# Shaping a nanobody against the SWI5 homolog of Baetidae

An aspartate sits partway along a helix of our target, the DNA repair protein SWI5 homolog from Baetidae, just where a run of mostly charged and polar residues gives way to alanines and valines. Every structure and outcome here is computed, and none rests on a binding measurement.

Target sequence: MSDSGRRLEELRSEEARLEAEERALRALVAEQTDERTNAILKKQHIDALHEYNEVKDAAQVVLGVLANHEQLTIKQMHLKYQLPTKGD

Starting nanobody: EVQLVESGGGLVQAGDSLRLSCTASGRTSGILTVAWFRQAPGKEREFVSVINPKYDITDYADSVRGRFSISADSAKNTVYLQMNSLKPEDTAVYYCAVPLPGGYYDTRAPEGYDHWGQGTQVTVSS

Computed backbone of the complex, before any changes:
């Protein structure tokens, strides 16, 4: 596995962990009625969402590096690495 | 909302160096993914380089690899493009751009970028 491929796998693993954390926090925020506890959970949720988006953005840069080295399009790379697509 | 301002362009001779700056202001909590593109007259915008400083990831177009270097100073919300061994073919307006957060996009295509600066002209004479 290339160095960039290992980087992508690590970022994708972190992305999955953060996606699960964001989903759990979103559910807790929706169910919590105590104002003080809800404010804490909302901040935690926002922070998790930001980190999730940052990891996704980093993974996209690494994917671009791999696509160039392998002479594949980004669409072909998404199929090859089983990545989600956004409208494309 | 984020605003990007490029600076550092100019007229130089082949073989010279220039350093471009891209400073972000507005809604920023630091510099995330930032890319440089360039556009020569009559041509489409062309990818030059990209950086994600939080994860220490960089990439370059093959035409500039080894000559250009991208870096970031997160304390100043600034990304730099050091351009060495400039050639007349490098003549273009250089733009910095940031993507829409959290999307899956082609980091080498201008369509993946939502916010653009106004550009800075680089002219390399032979």
């Amino acid at each position: 596995m290339s160095d960039s491929g290992r980087r992508l796998e690590e970022l994708r693993s972190e992305e999955a962990r953060l996606e699960a954390e964001e989903r759990a926090l979103r559910a807790l925020v929706a169910e919590q009625t105590d104002e003080r506890t809800n404010a804490i959970l909302k901040k935690q949720h926002i922070d998790a969402l930001h980190e999730y988006n940052e990891v996704k953005d980093a993974a996209q840069v690494v994917l671009g590096v791999l696509a160039n080295h392998e002479q594949l399009t980004i669409k072909q790379m998404h199929l090859k690495y089983q990545l989600p697509t956004k409208g494309d | 909302e984020v605003q990007l301002v490029e600076s550092g362009g100019g007229l130089v001779q082949a073989g010279d160096s220039l350093r471009l700056s891209c400073t972000a202001s507005g809604r920023t909590s630091g510099i995330l993914t930032v890319a440089w593109f360039r556009q020569a007259p009559g041509k489409e915008r062309e990818f030059v380089s990209v950086i994600n400083p939080k994860y220490d990831i960089t990439d370059y177009a093959d035409s500039v690899r080894g000559r250009f270097s991208i870096s970031a100073d997160s304390a100043k919300n600034t990304v730099y493009l050091q351009m060495n061994s400039l050639k007349p073919e490098d003549t273009a307006v250089y733009y910095c751009a940031v993507p829409l957060p959290g999307g899956y996009y082609d980091t080498r295509a201008p369509e993946g970028y939502d916010h653009w600066g106004q550009g800075t002209q680089v002219t390399v004479s032979s």

Numbering runs sequentially along each chain, with no antibody scheme, and residues belong to the nanobody unless marked as the target's. Each round mutates the baseline, the best design so far. The first baseline is the starting nanobody, which cannot be placed reliably on the target.

## Round 1: G102R

G102R is predicted to be tolerated, with no gain, so it is not kept. A flexible CDR3 glycine acquires a long, positive side chain, but the arginine finds no consistent partner on the target.

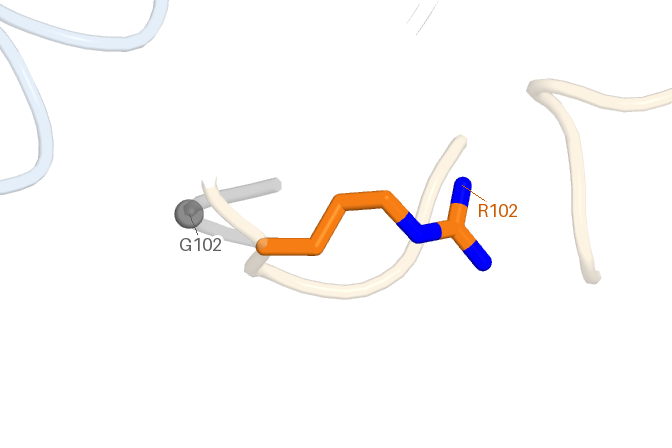
G102R, old side chain gray and new orange, with the old binder overlaid on the new pose; target residues, blue elsewhere, are too distant to draw. Dashes in these pictures mark polar contacts in a single prediction; a bond that most other predictions lack is treated as absent in the text.

## Round 2: N52L/G102S/Y104L

N52L/G102S/Y104L is predicted to be neutral, and the baseline stands. CDR2 becomes greasier at position 52, while CDR3 loses a glycine and an aromatic ring. The binding mode remains unresolved.

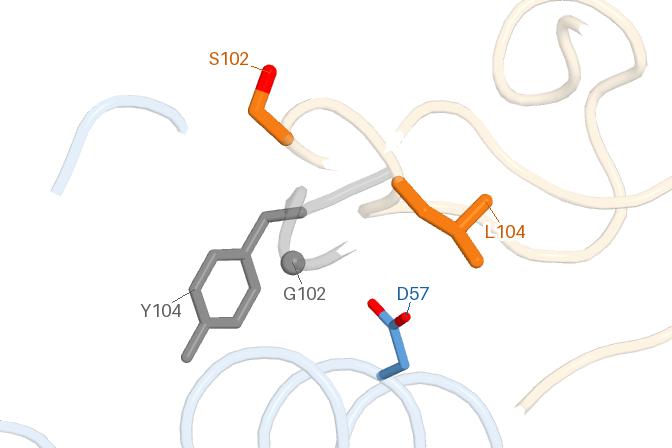
Y104L and G102S near target D57, with the old binder overlaid on the new pose.

## Round 3: L32R/D106N

The pair L32R/D106N is predicted to be tolerated, without displacing the baseline. Adding an arginine to CDR1 and removing an acid from CDR3 both make the nanobody more positive, yet no dependable placement emerges.

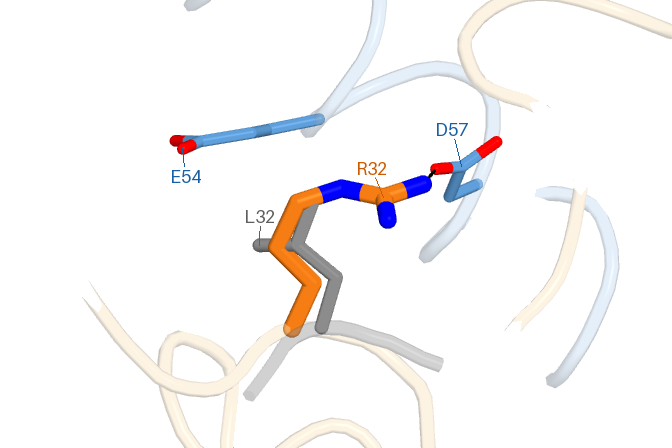
L32R with target E54 and D57.

## Round 4: L100I/Y104W

For L100I/Y104W, the prediction is essentially no change, and neither is kept. Both CDR3 mutations preserve chemical class, moving an aliphatic branch point and enlarging an aromatic ring. The complex stays too uncertain to assign contacts.

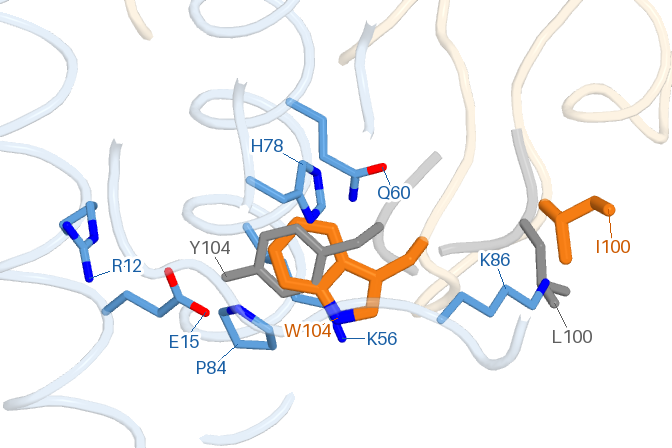
Y104W and L100I among target residues including E15, K56, Q60 and H78.

## Round 5: Y55M

Y55M is predicted to be tolerated, and the baseline keeps its tyrosine. Exchanging this CDR2 phenol for a flexible thioether leaves the docking as ill defined as before.

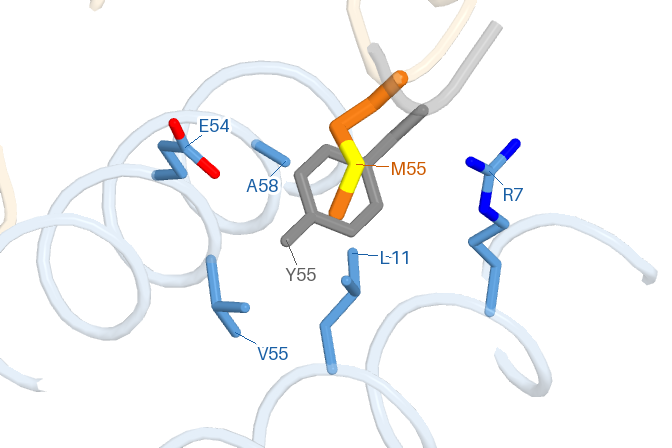
Y55M with target R7, L11, E54, V55 and A58.

## Round 6: T33R/G103A

T33R/G103A comes out neutral in the prediction and is set aside. CDR1 gains a positive charge and CDR3 a methyl group that limits backbone freedom, without settling the nanobody's orientation.

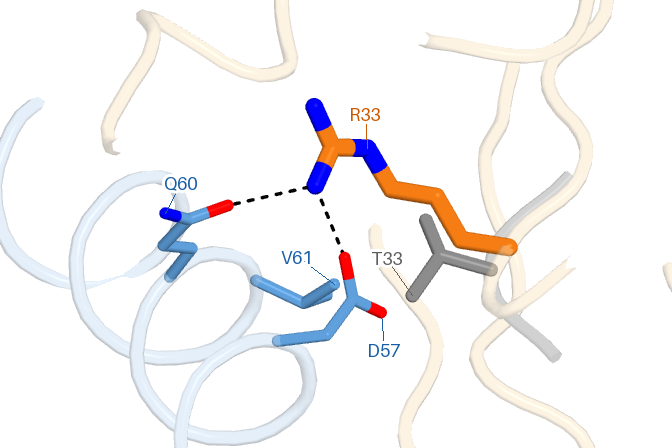
T33R with target D57, Q60 and V61.

## Round 7: T33L/D56Y/L100F

T33L/D56Y/L100F is predicted to be damaging and is dropped. Each of the three CDRs gains a bulkier, more hydrophobic residue. With no trustworthy structure before or after, the loss cannot be traced to any one of them.

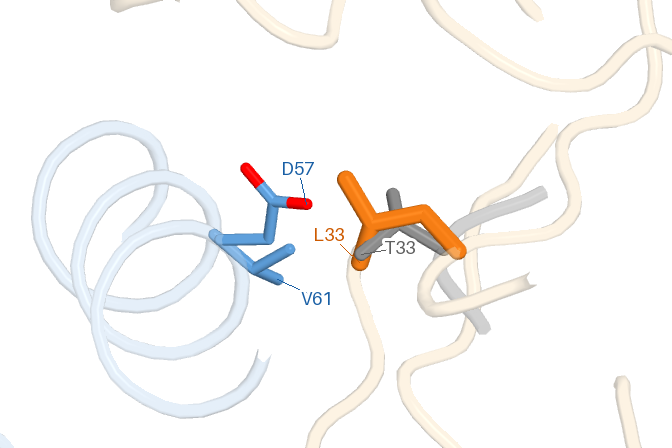
T33L with target D57 and V61.

## Round 8: V50Y

The single mutation V50Y is predicted to be damaging, so valine stays. A large ring may be hard to accommodate at the base of CDR2, although there are no reliable contacts to confirm this.

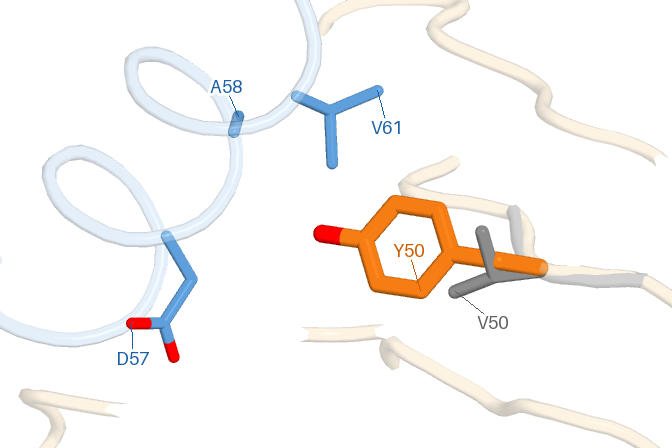
V50Y near target D57, A58 and V61, with the old binder overlaid on the new pose.

## Round 9: T58S/R108P

T58S/R108P is predicted to be tolerated but is not carried forward. CDR2 loses a methyl group, and CDR3 trades a positive charge for a backbone constraint. Where the nanobody sits is still unclear.

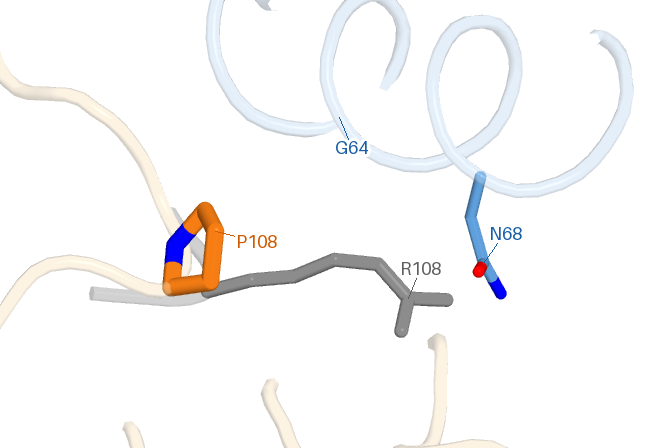
R108P with target G64 and N68.

## Round 10: T33K/K54P/R108T

Together, T33K/K54P/R108T are predicted to be damaging, leaving the baseline unchanged. CDR1 gains a positive charge, CDR2 and CDR3 each lose one, and a proline enters CDR2. The models are too uncertain to say which matters.

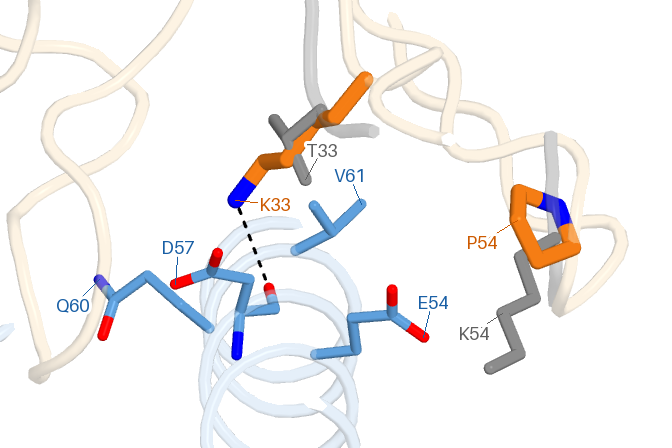
T33K and K54P with target E54, D57, Q60 and V61.

## Round 11: D106N

D106N is predicted to be advantageous and enters the baseline. The nanobody now takes up a defined position, with N106 of CDR3 against target I74. An amide is cheaper to strip of water than a carboxylate, which plausibly suits this hydrophobic neighbor. The same mutation brought no gain in round 3, suggesting that L32R cancels its benefit.

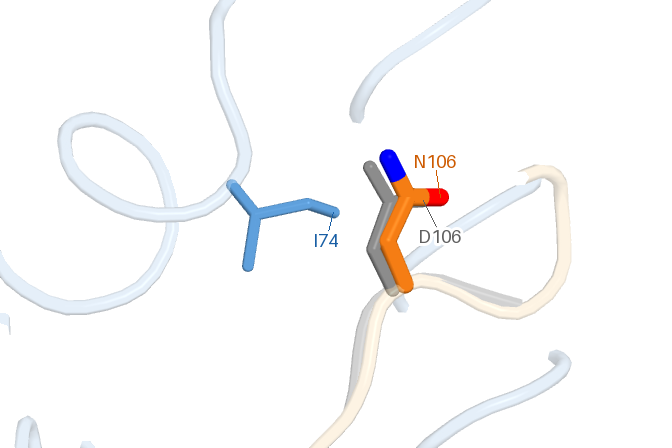
D106N with target I74.

## Round 12: L32N/D59I/T107S

L32N/D59I/T107S is predicted to be damaging and is discarded. In the baseline, L32 of CDR1 rests against target E54, D59 of CDR2 against target V65, and T107 of CDR3 against target Q60 and V61. The variant alters all these supports along the helix and loses its defined placement, so the blame cannot be divided.

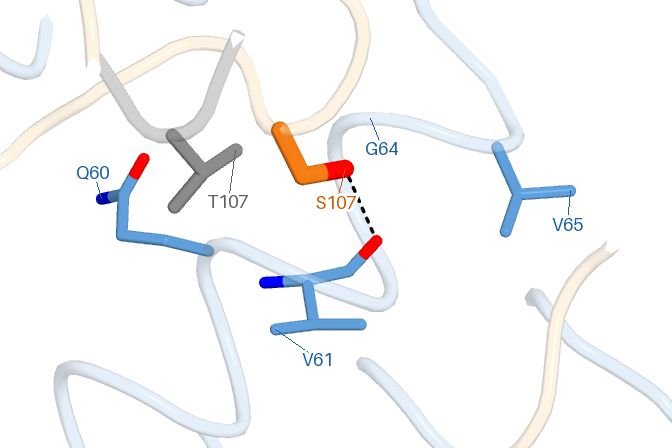
T107S with target Q60, V61, G64 and V65.

## Round 13: T58V/R108Y

The prediction for T58V/R108Y is damaging, and the baseline holds. T58 in CDR2 only grazes target V65, while R108 in CDR3 lies against target N68. With these less polar replacements the docking becomes uncertain, and either could be responsible.

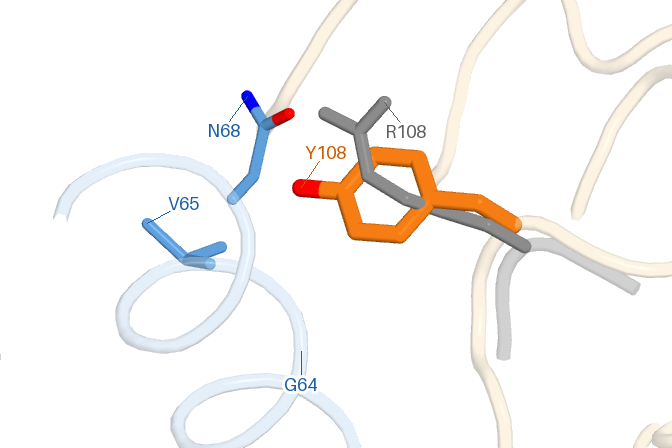
R108Y with target G64, V65 and N68.

## Round 14: T33M

T33M is predicted to be damaging and is not adopted. The CDR1 threonine only just reaches target D57 and V61. A longer side chain might be expected to close that gap, but the variant has no reliable placement, and the contacts do not explain why.

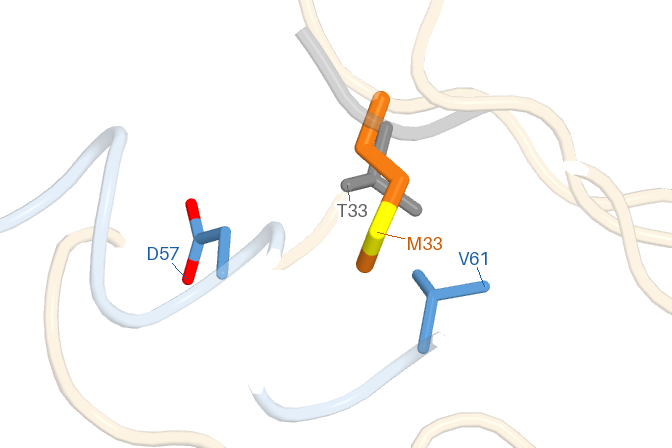
T33M with target D57 and V61.

## Round 15: T33M/Y104V

T33M/Y104V is predicted to be advantageous, and both mutations join the baseline. M33 now presses against target D57 and V61. In CDR3, Y104 gives up a hydrogen bond to target E15 and packing against target K56, Q60, H78 and P84. The smaller V104 instead sits on target D57, with a backbone hydrogen bond to it. Next door, Y105 leaves target Q60 for target I74, H78 and T85, while L32 loses touch with target E54.

Only Y104V separates this variant from round 14, so it makes the difference when M33 is present. Removing the ring probably lets CDR3 resettle, with Y105 taking over at target H78. Whether valine would help without M33 is untested.

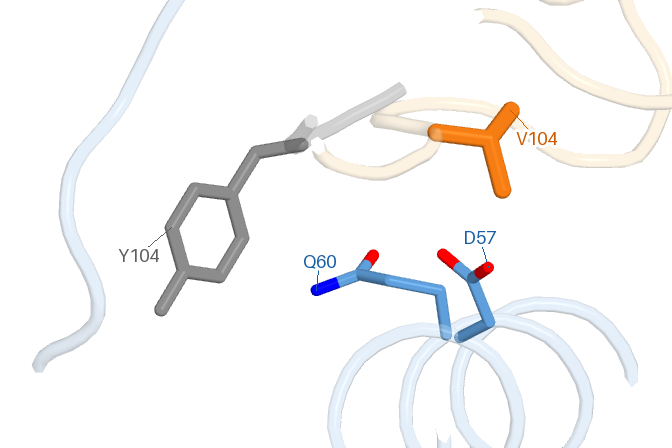
Y104V near target D57 and Q60, with the old binder overlaid on the new pose.

## Round 16: N52Q/Y55F/G103A

N52Q/Y55F/G103A is predicted to be strongly advantageous and becomes the baseline. In CDR2, the longer Q52 keeps the contact with target A58 and also reaches target D57. F55 lacks the tyrosine's backbone hydrogen bond to target R7, but retains target L11, V55 and A58 and adds target E54. In CDR3, A103 merely brushes target D57, as the glycine did.

The effects spread further. I31 and K54 both settle against target E54, I31 with a backbone hydrogen bond, while I57 leaves target A58 and V104 loses its hydrogen bond to target D57. A closer fit around target E54, with a fully apolar ring on the adjacent hydrophobic patch, is a reasonable explanation, but no single mutation can take the credit.

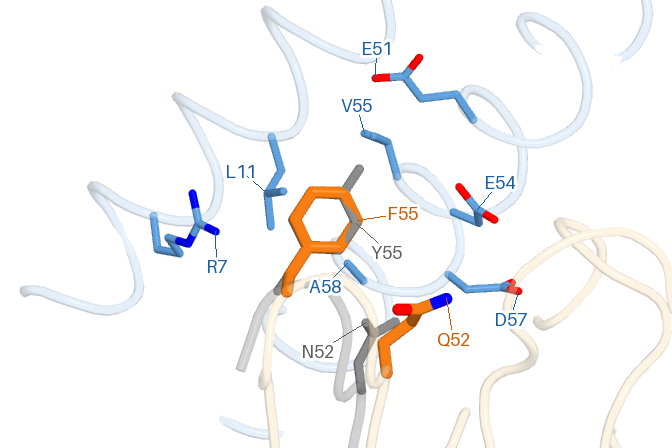
Y55F and N52Q among target residues including L11, E54, V55, D57 and A58.

## Round 17: G102L

G102L is predicted to be severely damaging, so the glycine remains. G102 makes backbone hydrogen bonds to target K56 and D57. Leucine replaces these with packing against target Y52 and N53 and a backbone hydrogen bond to the latter. Elsewhere, P101 loses target N53, F55 loses target L11, and I57 loses target R7.

The added bulk seems to displace a turn that lies close to the helix. Arginine and serine were tolerated here earlier, but in a design with no defined fit to disturb.

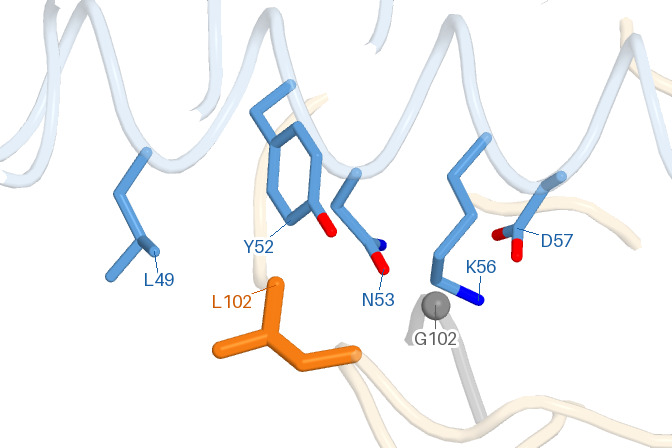
G102L with target L49, Y52, N53, K56 and D57.

## Round 18: V50F/N106M

The combination V50F/N106M is predicted to be highly damaging and is rejected. V50 in CDR2 meets target V61, and N106 in CDR3 meets target I74; enlarging both leaves no credible docking. Crowding at position 50 would agree with round 8, although the methionine may also contribute.

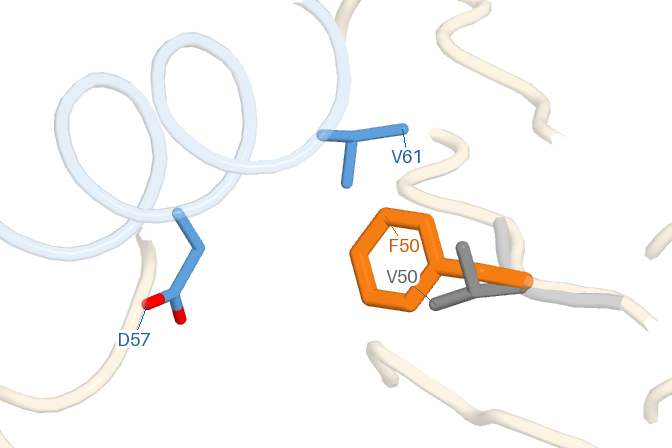
V50F near target D57 and V61, with the variant overlaid on the earlier design's pose.

## Round 19: P101L/G102K/T107G

P101L/G102K/T107G is predicted to be very damaging, and the baseline is retained. These CDR3 mutations replace the proline against target N53, the glycine bonded to target K56 and D57, and the threonine against target Q60 and V61. The binding mode is no longer defined, perhaps because changing prolines and glycines reshapes the loop, but the individual effects cannot be separated.

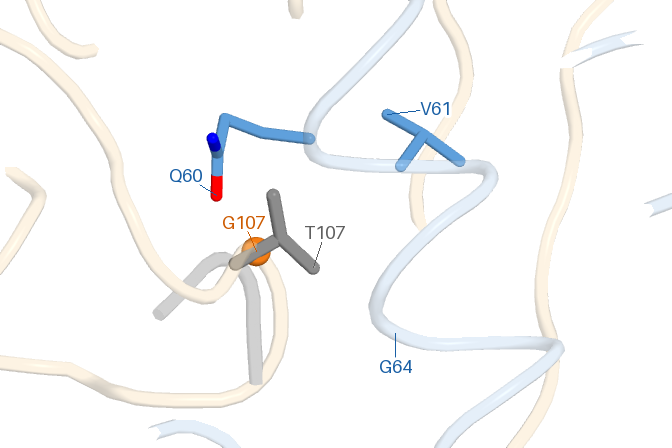
T107G near target Q60, V61 and G64, with the variant overlaid on the earlier design's pose.

## What this target wants from a binder

The best design is that of round 16, carrying T33M/N52Q/Y55F/G103A/Y104V/D106N. It is predicted to be far better than the start, with a confidently modelled interface.

Final nanobody: EVQLVESGGGLVQAGDSLRLSCTASGRTSGILMVAWFRQAPGKEREFVSVIQPKFDITDYADSVRGRFSISADSAKNTVYLQMNSLKPEDTAVYYCAVPLPGAVYNTRAPEGYDHWGQGTQVTVSS

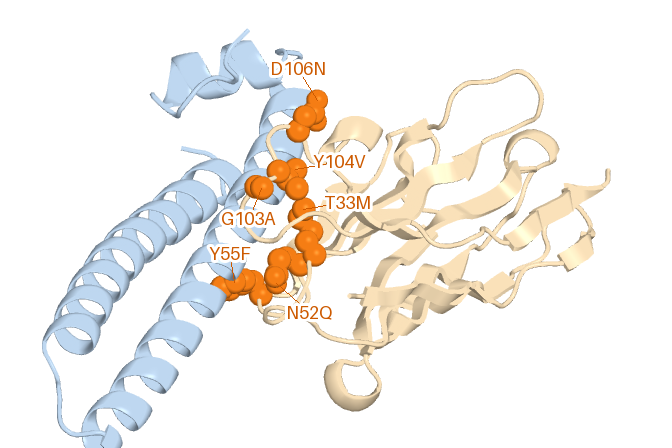
The whole final complex, target pale blue and binder pale orange, with side chains that differ from the start as orange spheres.

The predictions favor hydrophobic side chains of suitable size along the target's helical face. F55 covers target L11, V55 and A58, while M33, V50 and I57 converge on target V61. Polar groups serve the charged stretch: K54 forms salt bridges with target E51 and E54, I31 adds a backbone hydrogen bond to target E54, and Q52 lies against target D57. Further along, D59 meets target V65, and both R108 and the framework residue D62 engage target N68.

In CDR3, they favor P101 and G102 close against the helix, T107 on target Q60 and V61, and a compact valine at 104 when methionine occupies 33. The aromatic Y105 spans target I74, H78, T85 and K86, and a neutral amide is preferred to an acid at 106.

They argue against rings at position 50, bulk at 102 once the loop is seated, and M33 alongside Y104. Polar replacements for L32 also look unhelpful, though these were only tried in combination. Above all, a mutation's predicted value depends on its company, as both D106N and T33M show.